The target is a glutaredoxin domain-containing protein from Stomatobaculum: MAKEILLFTRDDCGYCAKAHKGIRELMEENPVYKTLHIREVEETREPEFIEKFDYYAVPTLYLGGVKKFEAHIGMGYDEIKTAVKRVFDEALD

The starting binder is an antibody Fv, with chains VH and VL: VH: QVQLVQSGAEVKKPGASVKVSCKASGYTSIRLIIHWVRQAPGQGLEWMGYILIDNGVTKYNEKFKGKATMTSDTSASTAYMELSSLRSDDTAVYYCARQDASSTKGMDYWGQGTTVTVSS VL: DIVMTQSPSTLSASVGDRVTITCKASQSIDFDLAWYQQKPGKAPKLLISDASSLESGVPSRFSGSGSGTEFTLTISSLQPDDFATYFCQQGYKLPYTFGQGTKLEIK

The site includes the target's loop residues Arg10, Glu43, Tyr55 to Val58 and His72 to Gly76, along with Gly14, Tyr15, Lys18 and Tyr77 to Glu79 in helices. Binder residues are marked VH or VL, and unmarked residues belong to the target. Numbering is sequential along each chain. All structures and binding outcomes here come from a structure prediction model, not from measurement.

Trial 1 mutates VH isoleucine 30 to lysine in CDR-H1, where the backbone hydrogen-bonds to Tyr56. Predicted affinity is about the same, so the starting sequence remains the working design. The lysine and VH Asn55 now rest against Tyr56, perhaps offsetting the loss of that bond.

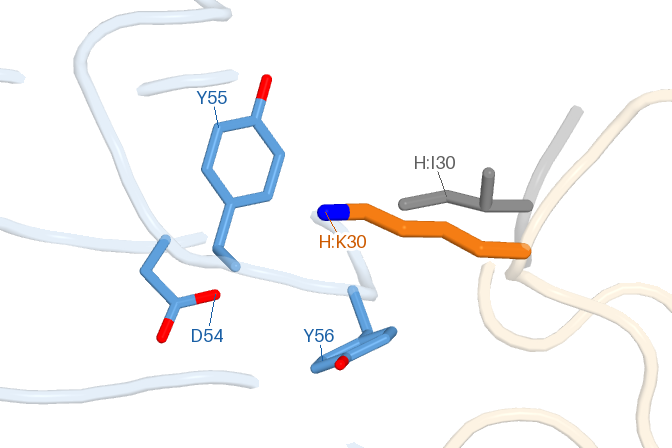
VH isoleucine 30 to lysine beside Tyr55 and Tyr56, with the old side chain gray, the new one orange and target residues blue. The close-ups each come from a single predicted structure, whose polar contacts are dashed; the text follows the consensus of the predictions, so the two can differ.

Trial 2 changes VH threonine 104 to tyrosine in CDR-H3. The threonine lies against Gly14 and Tyr15. The prediction is essentially level, and the mutation is not kept. The ring reaches Tyr15, Ala57 and Ile73, while VH Ser102 trades its hydrogen bond to the Val58 backbone for one to Glu43. Gains and losses seem to cancel.

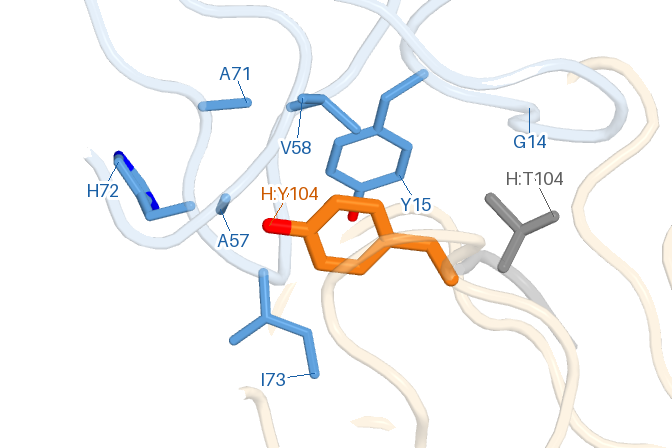
VH threonine 104 to tyrosine, with Gly14, Tyr15, Ala57 and Ile73.

Trial 3 takes VH arginine 31 to leucine. This CDR-H1 arginine forms a salt bridge with Glu43, packs against Tyr56 and bonds to its backbone, and sits near the like-charged Arg10. Predicted affinity falls. The model cannot place the variant reliably, but losing the polar contacts probably costs more than relieving any repulsion gains.

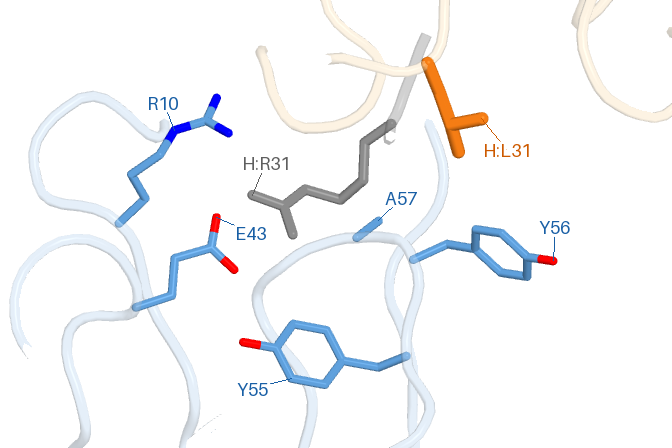
VH arginine 31 to leucine, with Arg10, Glu43 and Tyr56.

Trial 4 mutates VH serine 103 to threonine, at a CDR-H3 position that only grazes Arg10, Tyr15 and Ile73. Predicted affinity holds steady, and serine stays. Threonine also makes only glancing contacts, which may explain why its extra methyl is tolerated, although VH Ser102 loses its bond to Val58.

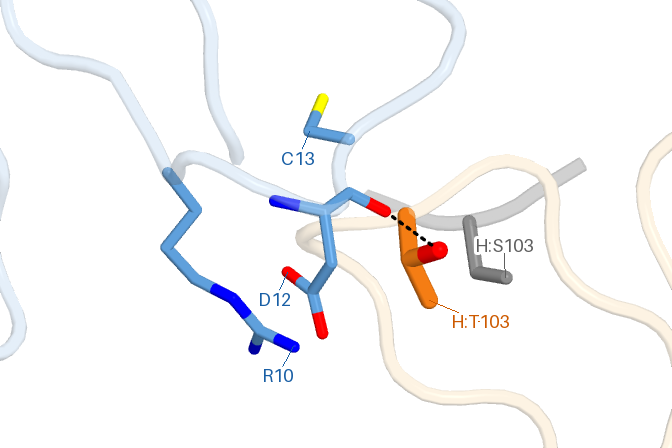
VH serine 103 to threonine, near Arg10, Asp12 and Cys13.

Trial 5 combines VH serine 102 to aspartate with VH threonine 104 to aspartate. The serine touches Val58 and bonds to its backbone, while the threonine meets Gly14 and Tyr15. The pair comes out behind in the prediction, with no dependable structure to inspect. Stripping water from two carboxylates may be costly, but neither mutation can be blamed individually.

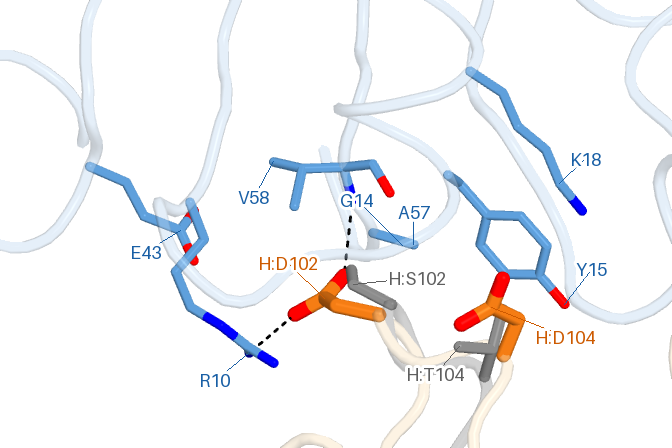
VH serine 102 and threonine 104, each to aspartate, with Gly14, Tyr15 and Val58.

Trial 6 pairs VH isoleucine 33 to valine in CDR-H1 with VL lysine 93 to arginine in CDR-L3. The isoleucine contacts Ile73, and the lysine has no consistent partner. Predicted affinity rises sharply, and both mutations enter the working design. Valine still contacts Ile73, while arginine forms salt bridges with Asp78 and Glu79. VL Tyr92 gains hydrogen bonds to Gly76 and Asp78, and VH Lys59 meets His72. Arginine's broad charged group plausibly anchors the loop to the acidic helix, though this trial does not separate the two mutations.

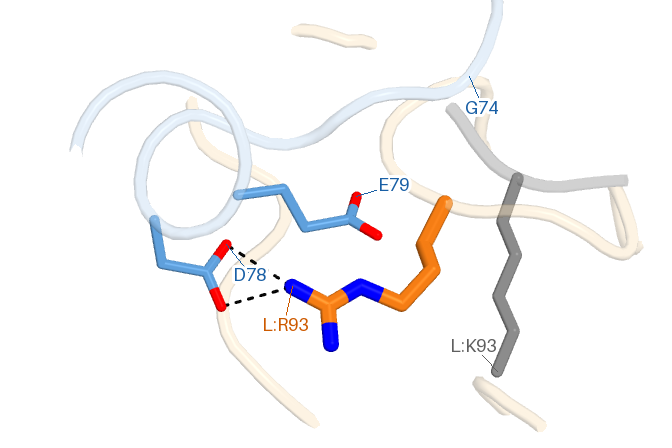
VL lysine 93 to arginine, with Gly74, Asp78 and Glu79.

Trial 7 makes VH serine 103 to threonine and VL arginine 93 to phenylalanine, replacing a lightly touching residue and the partner of Asp78 and Glu79. The variant comes out behind in the prediction. Phenylalanine only skims the target, and the salt bridges disappear along with the VL Tyr92 bonds to Gly76 and Asp78. Since the threonine alone was neutral earlier, losing arginine is the likelier cause.

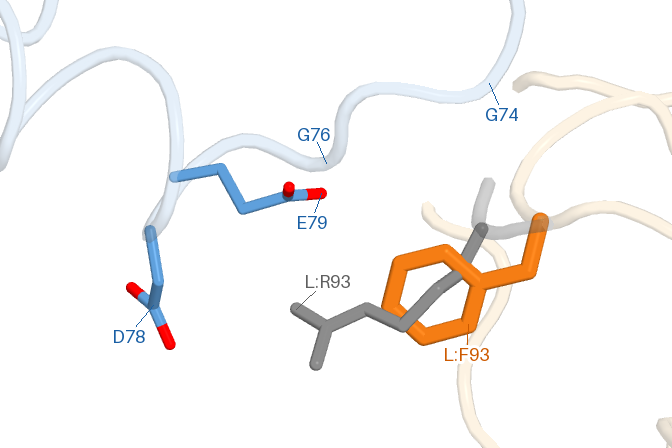
VL arginine 93 to phenylalanine, with Gly76, Asp78 and Glu79.

Trial 8 changes VH serine 103 to leucine, where serine brushes Arg10, Tyr15 and Ile73. Predicted affinity falls steeply. Leucine presses against Asp12, and VH Ser102 loses its Val58 bond. That bond also vanished in trial 4 without penalty, so a bulky nonpolar group beside a charged residue seems the better explanation.

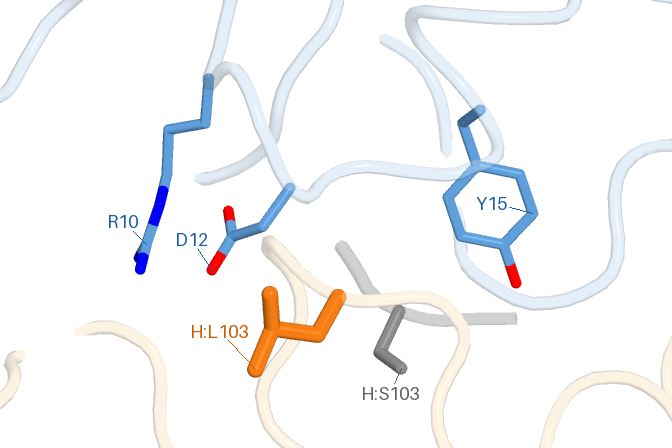
VH serine 103 to leucine, near Arg10, Asp12 and Tyr15.

Trial 9 mutates VH serine 102 to glycine, replacing the residue that bonds to the Val58 backbone. In the prediction, it comes out behind. Glycine makes a backbone hydrogen bond with Gly14 instead, and VH Ala101 leaves Tyr56. A more flexible loop without the hydroxyl may settle less favorably.

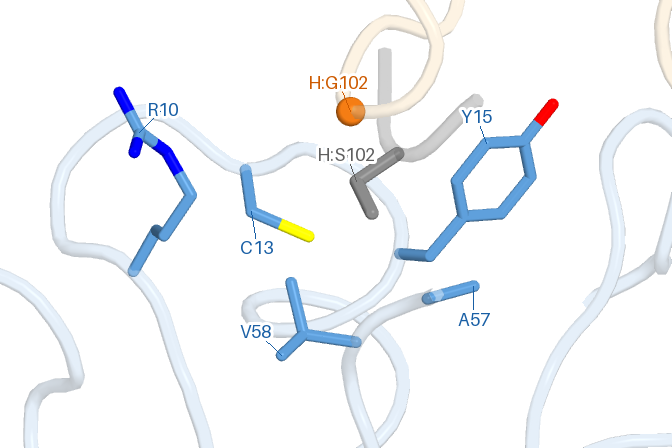
VH serine 102 to glycine, with Tyr15, Ala57 and Val58.

Trial 10 takes VL aspartate 32 to serine in CDR-L1. The aspartate forms a salt bridge with Lys18. A large fall in predicted affinity follows. The binding geometry is uncertain, but neutral serine cannot replace the charge pair, which probably accounts for the loss.

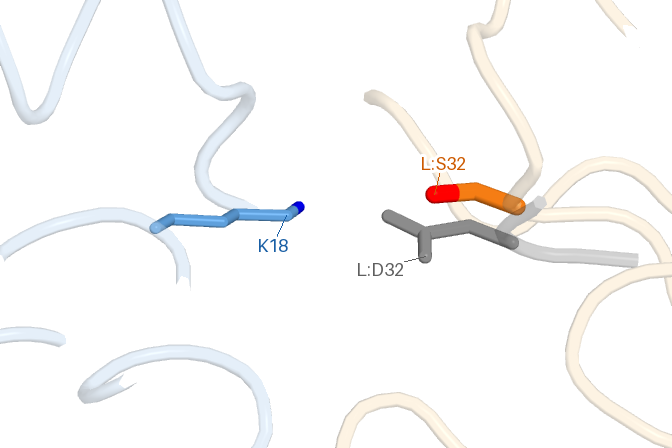
VL aspartate 32 to serine, beside Lys18.

Trial 11 changes VH aspartate 54 to glycine, at a CDR-H2 position in faint contact with Tyr56. The variant comes out ahead in the prediction and becomes the working design. Glycine itself hardly touches the target, but VH Ile30 and VH Asn55 now pack against Tyr56, and VH Ser102 against Val58. VH Ile30 and VH Arg31 give up hydrogen bonds to Tyr56, and the latter moves clear of Arg10. Glycine may help by letting its neighbors resettle.

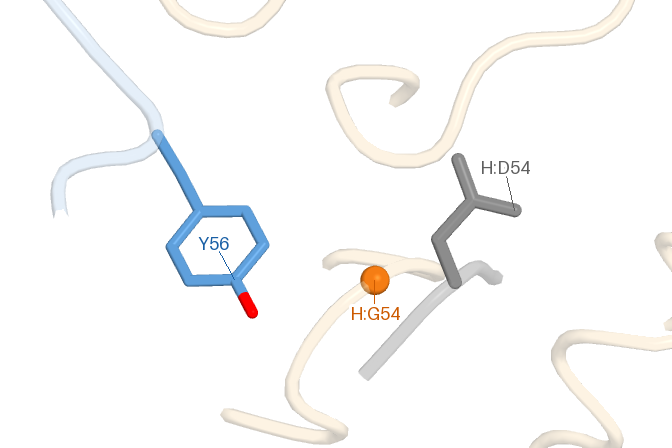
VH aspartate 54 to glycine, beside Tyr56.

Trial 12 mutates VL tyrosine 96 to leucine in CDR-L3. The tyrosine grazes Tyr15, Ile73 and Gly74. Predicted affinity rises, and leucine is carried forward. Its own contacts remain slight, but VL Arg93 gains a backbone bond with Gly74, while VL Tyr92 packs against Asp78 and shifts a hydrogen bond from the Tyr77 backbone to that of Asp78. The smaller side chain may let the loop seat more closely.

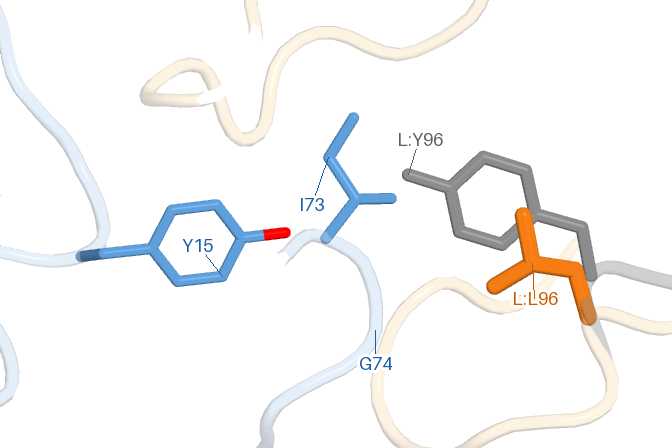
VL tyrosine 96 to leucine, with Tyr15, Ile73 and Gly74.

Trial 13 combines VL leucine 94 to tyrosine with VL leucine 96 to glutamine. The first leucine rests on His72 and Gly74, and the second brushes Ile73 and Gly74. This pair comes out far behind in the prediction. The tyrosine makes a backbone bond with Gly74 in place of the packing, glutamine just reaches Ile73, and VL Tyr92 loses part of its hold on Asp78. Added bulk, added polarity or both could unseat the loop.

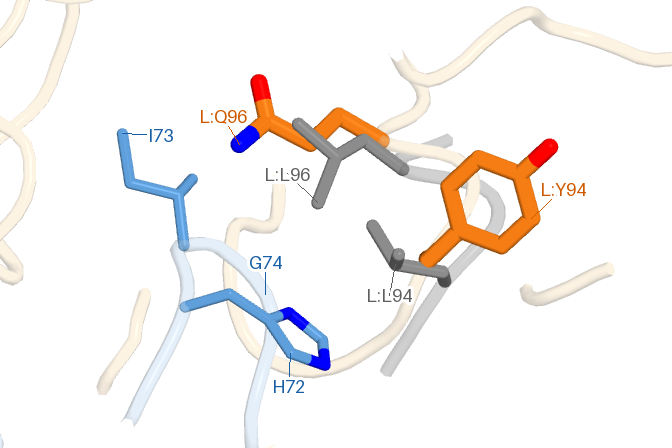
VL leucine 94 to tyrosine and VL leucine 96 to glutamine, with His72, Ile73 and Gly74.

Trial 14 pairs VH serine 103 to leucine with VL tyrosine 92 to threonine. The serine skims Tyr15 and Ile73, while the tyrosine packs against and hydrogen-bonds to both Gly76 and Asp78. Predicted affinity falls sharply. Leucine contacts Asp12 and Cys13, threonine keeps only the backbone bond to Gly76, and VL Leu94 leaves His72. The leucine was already very costly alone, so the threonine's share is unknown.

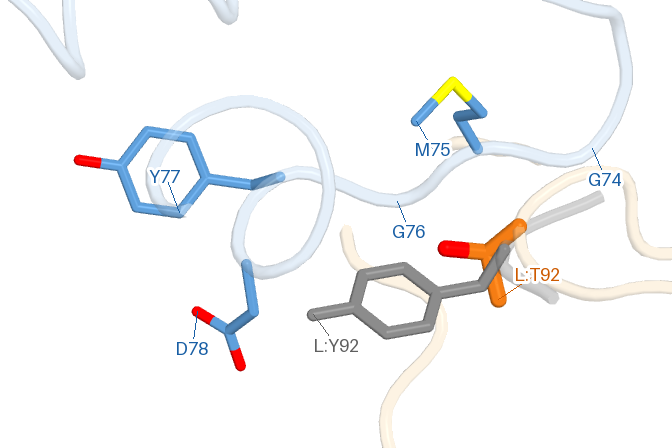
VL tyrosine 92 to threonine, with Gly76, Tyr77 and Asp78.

Trial 15 takes VH lysine 59 to valine in CDR-H2, where lysine leans on His72. The prediction shows little change, and lysine stays. Valine makes no lasting contact, and VL Tyr92 loses its bond to the Asp78 backbone, suggesting that neither interaction is essential.

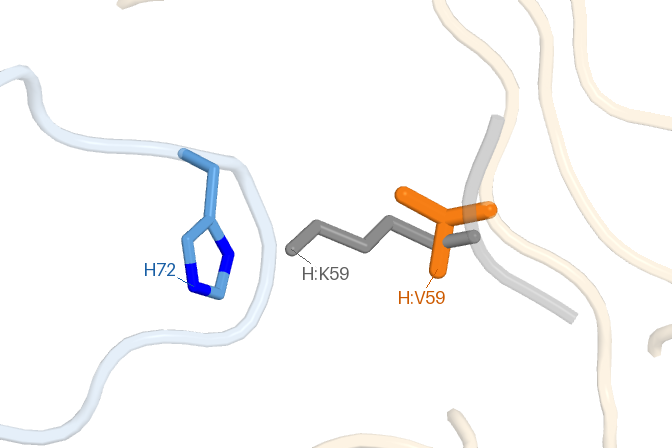
VH lysine 59 to valine, beside His72.

Trial 16 changes VH leucine 52 to aspartate, at a CDR-H2 position packed against Tyr56. Predicted affinity falls. Aspartate still touches Tyr56 and adds a hydrogen bond to it. VH Ile30, VH Leu32 and VH Ala101 also gain contacts there, while VH Asn55 loses its own. These contacts do not readily explain the fall, though partly burying a charge beside the ring might.

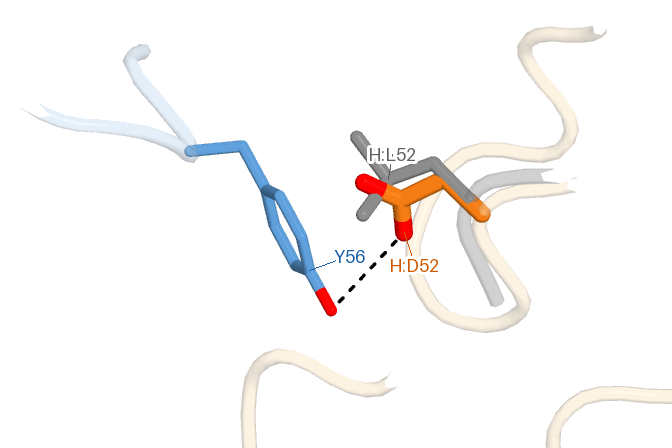
VH leucine 52 to aspartate, beside Tyr56.

The best design overall is that of trial 12, which comes out far ahead of the start in the prediction and has a confidently modelled interface. It carries VH isoleucine 33 to valine, VH aspartate 54 to glycine, VL lysine 93 to arginine and VL tyrosine 96 to leucine: VH: QVQLVQSGAEVKKPGASVKVSCKASGYTSIRLVIHWVRQAPGQGLEWMGYILIGNGVTKYNEKFKGKATMTSDTSASTAYMELSSLRSDDTAVYYCARQDASSTKGMDYWGQGTTVTVSS VL: DIVMTQSPSTLSASVGDRVTITCKASQSIDFDLAWYQQKPGKAPKLLISDASSLESGVPSRFSGSGSGTEFTLTISSLQPDDFATYFCQQGYRLPLTFGQGTKLEIK

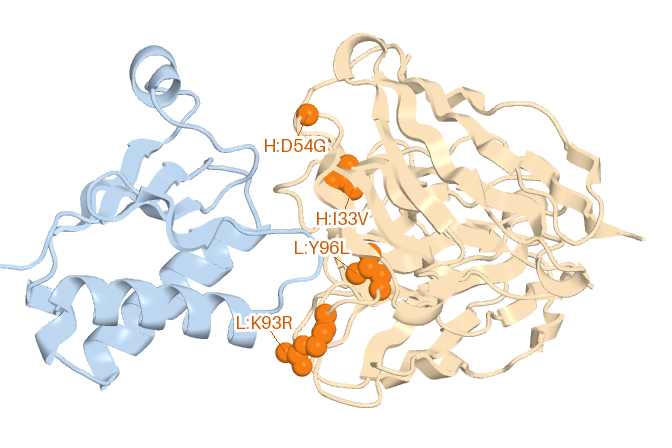
The final complex, with the target pale blue, the binder pale orange and side chains that differ from the start as orange spheres.

Against this target, the predictions favor complementary charges around nonpolar packing. VH Arg31 pairs with Glu43, VL Asp32 with Lys18 and VL Arg93 with Asp78. VH Asp100 pairs with Arg10, though no trial tests it. Tyr56 is best served by a nonpolar neighbor such as VH Leu52, with glycine at VH 54, while Ile73 sits against VH Val33, VH His35, VH Tyr50 and VH Gln99. Along His72 to Asp78, the favored CDR-L3 has tyrosine at VL 92 and leucines at VL 94 and VL 96, although only VL 96 is varied alone.

In CDR-H3, the predictions favor small hydroxyl side chains, with serine at VH 102 and serine or threonine at VH 103. VH 30, VH 59 and VH 104 each tolerate the single mutation tried. The changes to avoid are those that remove the salt bridges, put nonpolar bulk at VH 103, or place aspartate at VH 52 or at VH 102 and VH 104 together.